User: The target is a DUF6968 domain-containing protein from Alphaproteobacteria.

Target sequence: MIVAQRILMLRLQATEIAVPISLHAPVEGDRCWECSFTIGWPEGERAAIVRGFDGVQALYLAMQRISVELYGSAHHAAGKLRWGKPGDGYGFPMAKAGYQDLVGEDRIAQVPD

Starting binder sequence: SMTEAEIKKELRKIVKDAKAEGKTDDEIREAAFSWLEAIAFAGKTTFEAGMNFASFILRLVRQ

The predicted pose of the binder on its target:
Amino acid sequence: MIVAQRILMLRLQATEIAVPISLHAPVEGDRCWECSFTIGWPEGERAAIVRGFDGVQALYLAMQRISVELYGSAHHAAGKLRWGKPGDGYGFPMAKAGYQDLVGEDRIAQVPD
Amino acid sequence: SMTEAEIKKELRKIVKDAKAEGKTDDEIREAAFSWLEAIAFAGKTTFEAGMNFASFILRLVRQ
């Protein structure tokens, strides 16, 4: 079950297309909790399962994994991916070790002064 | 449990091997994160601690 969705925009030569990001409800697995997500890239849907100690942790870590995958994408590297204003990041949490990768509003919101 | 240095050493090997096999960037990241989850299952780290290697993994994949 999808519990949250965010739509990014990807700039192509002549147009922009939607890239939906879907988070699914955490479910109990074998001695852990699992939270899946999808990223609707035009070249093919990316799906992954993220595991955590409980449902809250699995959900939070899934959001951090989404951030890693967005910032690690070729579309981000090309400057073609946006949520709202270009260059303002995507609004997903990043672990402290990744703070140096954050741009724009992501950096302002997450990196302490 | 594994130290940060030991984890980084294994992550370098995982990324190097996956690149040599011609895997895509998505496949390489999945291999790295899946391995971190496996050692968390084994009690050698936690799921949360594994995410602290996200920036390191991003840099390795880009190289």

All structures and binding outcomes here are computed predictions, not measurements. In the first step, is the N52Q variant a poorer binder than the starting design?

Advisor: No, it is predicted to bind better, and it becomes the incumbent. On binder helix 3, Asn52 only grazes target Ala97. Gln52 rests against that residue and hydrogen-bonds to the backbone of target Lys96 and Ala97, probably because its extra methylene extends the amide's reach. Other contacts shift too: binder Phe47 picks up target Phe53, while binder Ser55 loses its hydrogen bond to Ala97.

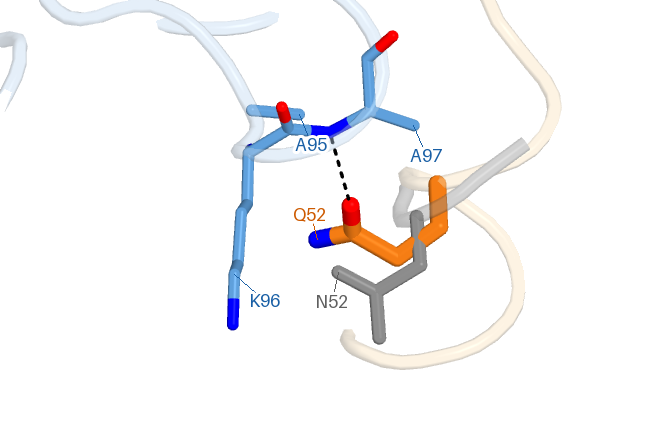
N52Q beside target Ala95, Lys96 and Ala97, with the old side chain gray, the new one orange and target residues blue. In every panel, a dashed line is a polar contact in that particular model; some don't hold up in repeat predictions, and the text doesn't count them.

User: Say we put F47E into the binder. Gain, loss, or no real change in binding?

Advisor: A large predicted loss, so the incumbent stays. Phe47, on helix 3, lies against target Cys32, Arg51, Gly52 and Phe53. With glutamate there, the binder cannot be placed reliably. A carboxylate is probably a poor substitute for the broad ring covering this patch.

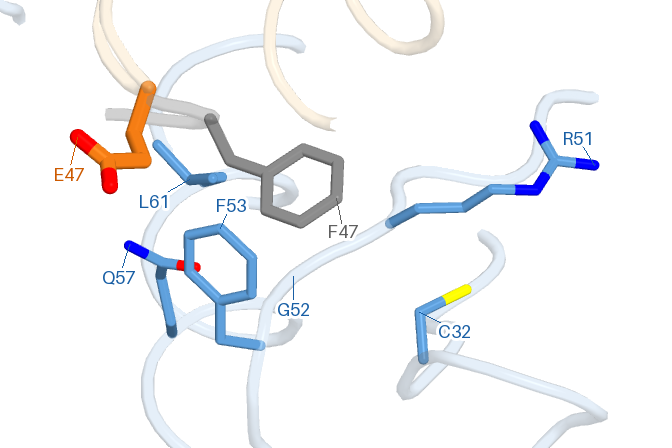
F47E with target Cys32, Arg51, Gly52 and Phe53.

User: Is binding worse or better with R29K/F33W/F41D/F47E?

Advisor: Far worse in the prediction, and the set is dropped. In the incumbent's helix 2, Arg29 sits near target Arg46, Phe33 leans on target Arg65, and Phe41 meets target Arg31 and Cys32. The variant has no dependable bound arrangement to compare. F47E is damaging enough alone that this says little about the other replacements.

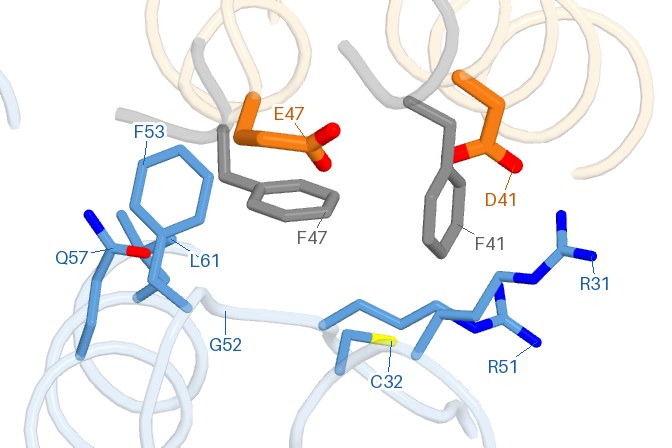
F47E and F41D with target Arg31, Cys32, Arg51 and Phe53.

User: How does R29K alone affect the thermodynamic favourability of binding?

Advisor: It is predicted to go up, and Lys29 joins the incumbent. Like arginine, lysine sits near the positive charge of target Arg46, but it also forms a salt bridge with target Glu69, which plausibly offsets that repulsion. A useful replacement can thus go unseen within an unfavourable set.

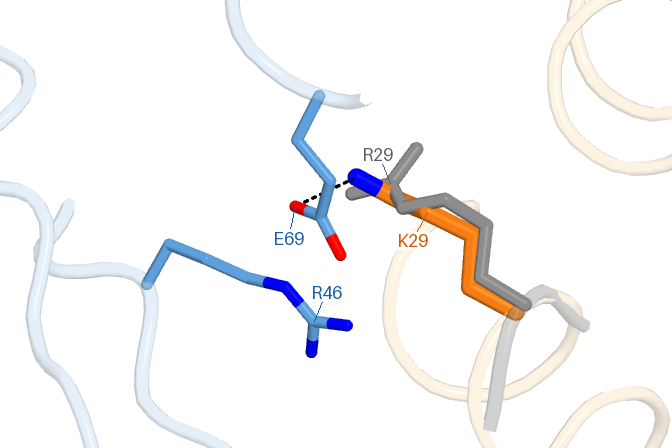
R29K with target Arg46 and Glu69.

User: Does D26Y/Q52Y make the binder stickier?

Advisor: No, it is predicted to be much less sticky, and the incumbent holds. Asp26, on binder helix 2, forms a salt bridge with target Arg46, while Gln52 bonds to the target backbone. The tyrosines replace a charge and an amide with bulky rings. No trustworthy complex emerges, and neither replacement can be singled out.

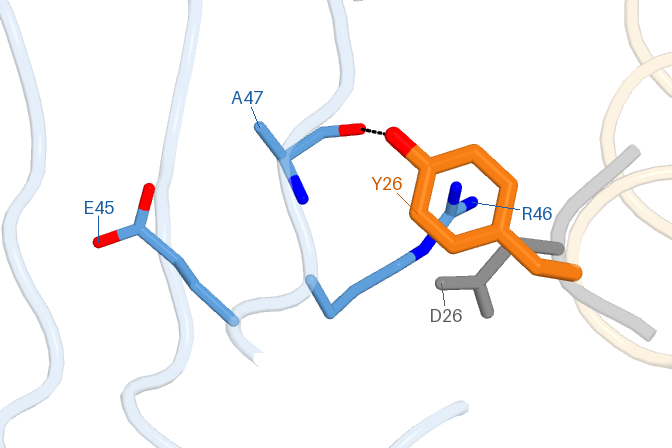
D26Y with target Glu45, Arg46 and Ala47.

User: Is the D26E/K29Q variant a poorer binder than the incumbent?

Advisor: Yes, it is modelled as poorer and is set aside. Glu26 keeps the salt bridge to target Arg46, but neutral Gln29 loses the one to target Glu69. That is a plausible cause, although the replacements come together and binder Met51 also loses contact with target Gln64.

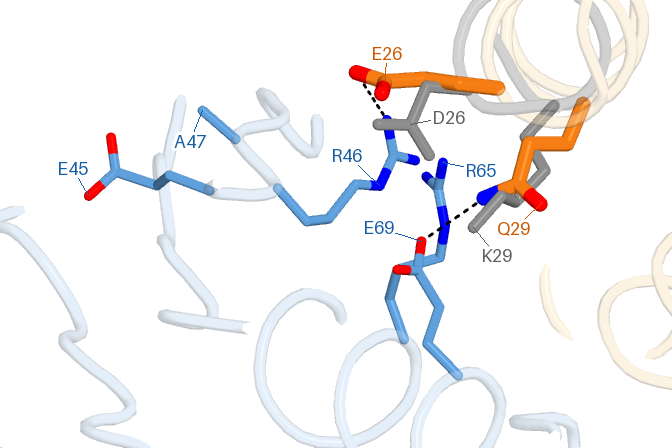
D26E/K29Q with target Arg46, Arg65 and Glu69.

User: Suppose the next step introduces S55M/L58A. Gain, loss, or no real change?

Advisor: A predicted gain, and both helix 3 replacements carry forward. Ser55 hardly reaches the target, whereas Met55 nestles among target Val68, Tyr71, Met94, Gly98 and Asp101. Ala58 gives up most of leucine's contact with Val68, and binder Arg59 gains a salt bridge to Asp101. Filling this largely nonpolar patch probably helps, but neither replacement is assessed alone.

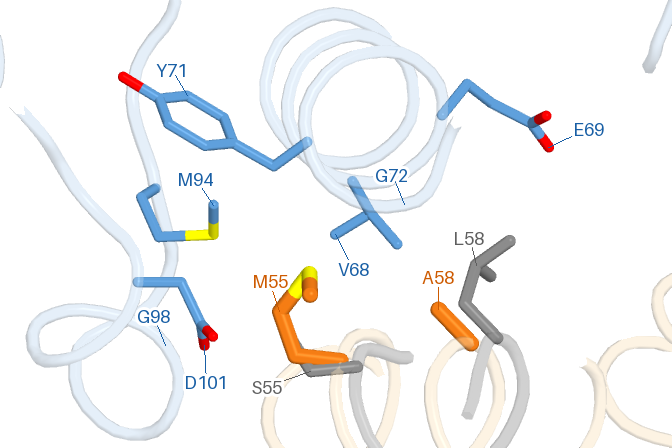
S55M/L58A with target Val68, Tyr71, Met94 and Asp101.

User: Is binding worse or better with R62K?

Advisor: Neither; predicted binding is about unchanged, so the incumbent keeps Arg62. Near the end of helix 3, this arginine touches target Gly72 and hydrogen-bonds to its backbone. Lysine only brushes Gly72, which suggests the bond adds little.

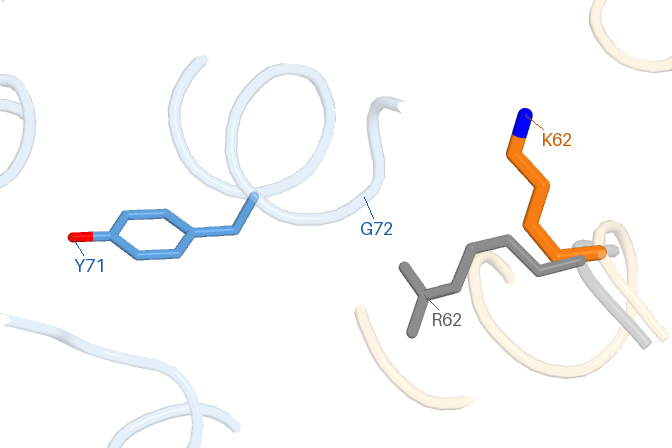
R62K with target Tyr71 and Gly72.

User: What does R62T do to the thermodynamic favourability of binding?

Advisor: It is essentially unaffected in the prediction, and Arg62 again stays. Short, uncharged threonine loses the same hydrogen bond and scarcely meets target Gly72, so neither length nor charge seems important here.

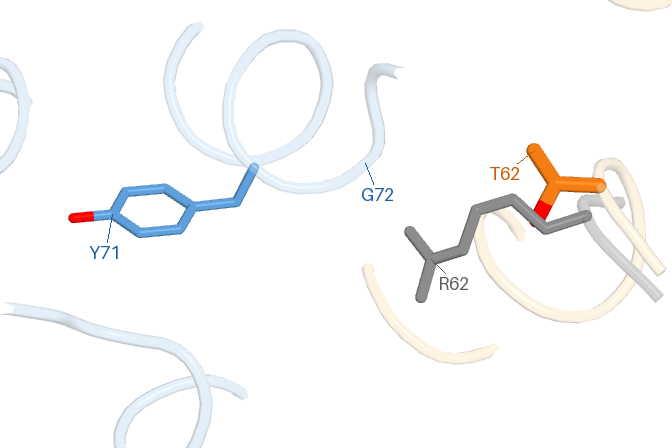
R62T with target Tyr71 and Gly72.

User: Does E30D make the binder stickier?

Advisor: No, it is computed to be about equally sticky, leaving the incumbent as it is. Glu30, on helix 2, forms salt bridges with target Arg46 and Arg65, and aspartate preserves both. The shorter side chain loses packing against Arg46 but also avoids the negative charge of target Glu69, and these effects may cancel.

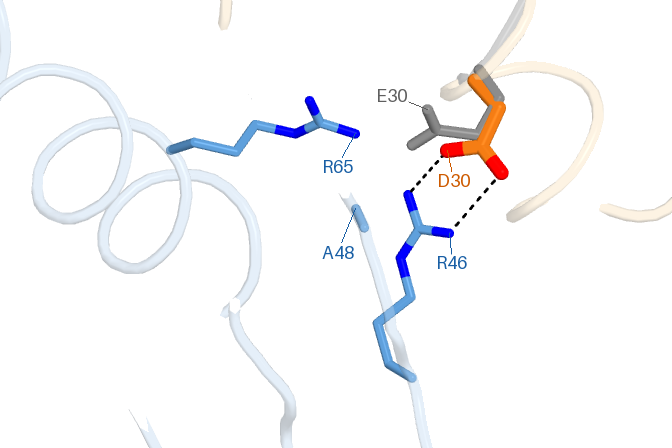
E30D with target Arg46, Ala48 and Arg65.

User: Is the Q52V variant a poorer binder than the incumbent?

Advisor: Yes, it is expected to be poorer, so Gln52 remains. Valine's short, nonpolar side chain cannot make glutamine's hydrogen bonds to the backbone of target Lys96 and Ala97, and it only skims Ala97. Together with the asparagine result, this suggests a need for both reach and a polar tip.

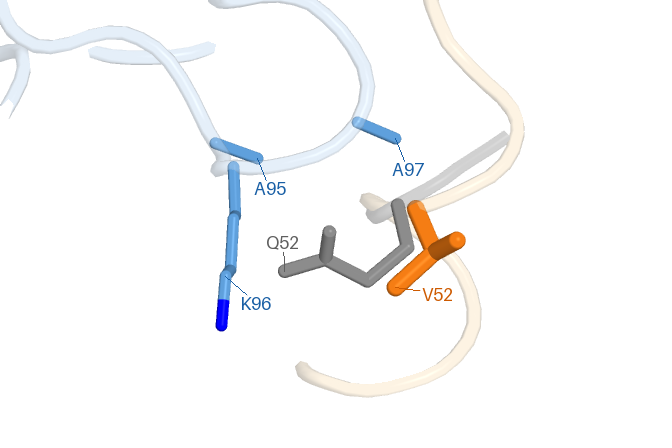
Q52V with target Ala95, Lys96 and Ala97.

User: Say we engineer in M55F. Gain, loss, or no real change?

Advisor: A large computed loss, and Met55 stays. Phenylalanine touches the same target residues as methionine, so the local contacts do not explain it. Elsewhere, binder Arg59 loses its salt bridge to target Asp101, and binder Phe47 loses target Cys32. The rigid ring may shift the binder where flexible methionine can adapt.

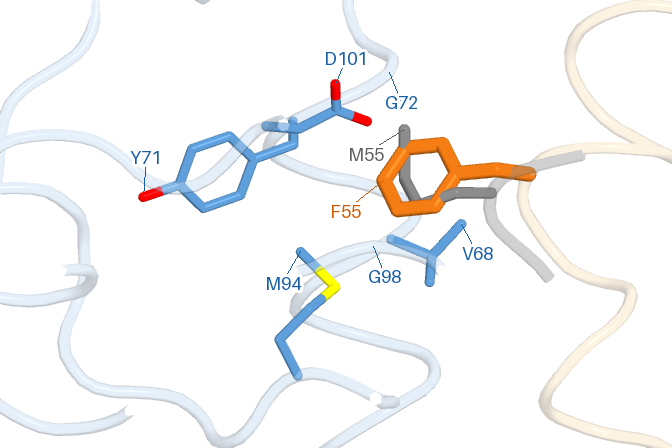
M55F with target Val68, Tyr71, Met94 and Asp101.

User: Is binding worse or better with F33Y?

Advisor: Neither, by the prediction, and the incumbent retains Phe33. Both rings lie against target Arg65. Tyrosine adds a hydrogen bond to it, but binder Glu37 loses one to the backbone of target Arg51, possibly an even trade.

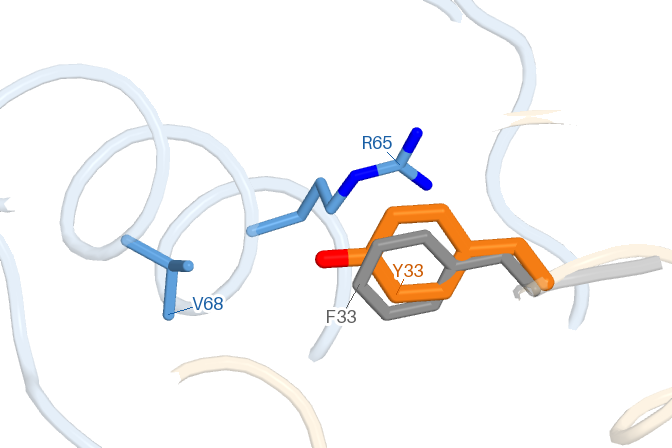
F33Y with target Arg65 and Val68.

User: How is the thermodynamic favourability of binding affected by K29R/F47E?

Advisor: It is predicted to fall steeply, and neither replacement is kept. Arg29 touches target Glu69 without lysine's salt bridge. Glu47 leaves phenylalanine's patch for target Gln57 and Leu61, and a new hydrogen bond from binder Glu48 to Gln57 does not appear to compensate. Earlier steps favour Lys29 and Phe47 individually, so both replacements probably contribute.

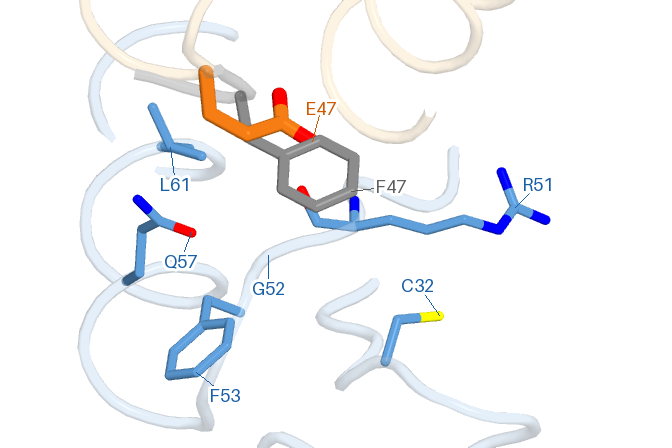
F47E with target Cys32, Arg51, Phe53, Gln57 and Leu61.

User: Does D26N make the binder stickier?

Advisor: No, it is modelled as about equally sticky, and Asp26 stays. Asparagine still rests on target Arg46. Removing the charge ends both the salt bridge to Arg46 and the repulsion from target Glu69, which may balance out.

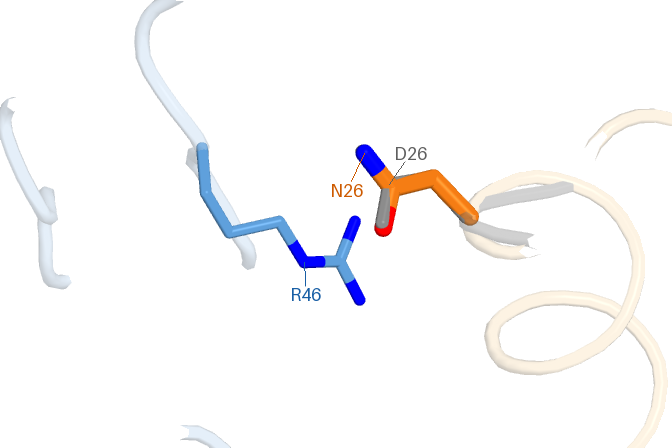
D26N with target Arg46.

User: Is the E30D/F41E/A54G/R62K variant a poorer binder than the incumbent?

Advisor: No, it is predicted to bind better and becomes the incumbent. Asp30 keeps the salt bridges to target Arg46 and Arg65. Glu41 lies against target Arg31, whereas Phe41 meets target Cys32; an acid may suit that positive neighbour, though no salt bridge appears. On helix 3, Gly54 loses most of alanine's contact with target Val68, Lys62 touches target Gly72 without arginine's hydrogen bond, and Gln52 gains contact with target Ala95.

E30D and R62K each make little difference alone, which points to F41E, A54G or a combined effect. The contacts do not settle which.

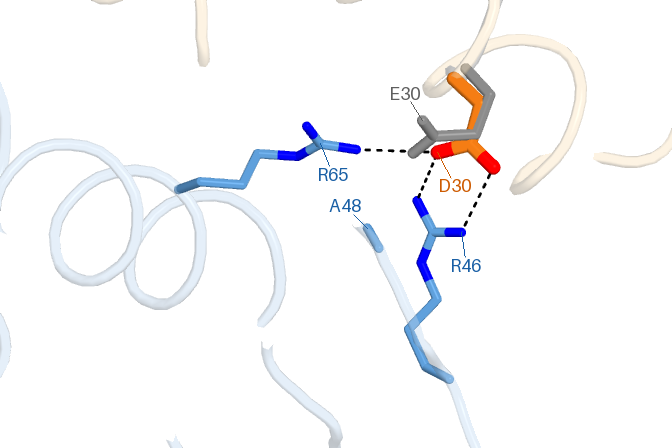
E30D with target Arg46, Ala48 and Arg65.

User: Which design is best overall?

Advisor: This incumbent, which carries R29K/E30D/F41E/N52Q/A54G/S55M/L58A/R62K. It is predicted to bind far better than the start, with a confidently modelled interface.

Its sequence: SMTEAEIKKELRKIVKDAKAEGKTDDEIKDAAFSWLEAIAEAGKTTFEAGMQFGMFIARLVKQ

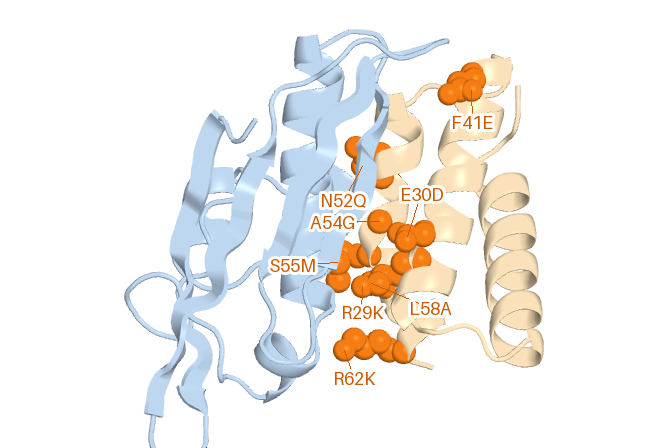
The final complex, with the target pale blue, the binder pale orange and side chains that differ from the start as orange spheres.

User: What does this target want from a binder?

Advisor: On binder helix 3, the predictions favour an aromatic Phe47 against target Cys32 and Arg51 to Phe53, a long amide at Gln52 to reach the backbone of target Lys96 and Ala97, and a flexible, nonpolar Met55 beside target Val68, Tyr71 and Met94.

On helix 2, they favour complementary charges: Lys29 for target Glu69, and either acid at position 30 for target Arg46 and Arg65. Phenylalanine or tyrosine at position 33 can cover Arg65. Binder Glu37 and Arg59 pair with target Arg51 and Asp101, and binder Met51 lies on target Leu61, Gln64 and Arg65, though no step varies these three.

Binder position 62 tolerates lysine or threonine, and position 26 tolerates asparagine. The predictions argue against glutamate at 47, phenylalanine at 55, short side chains at 52, tyrosines at 26 and 52 together, and giving up the Lys29 salt bridge.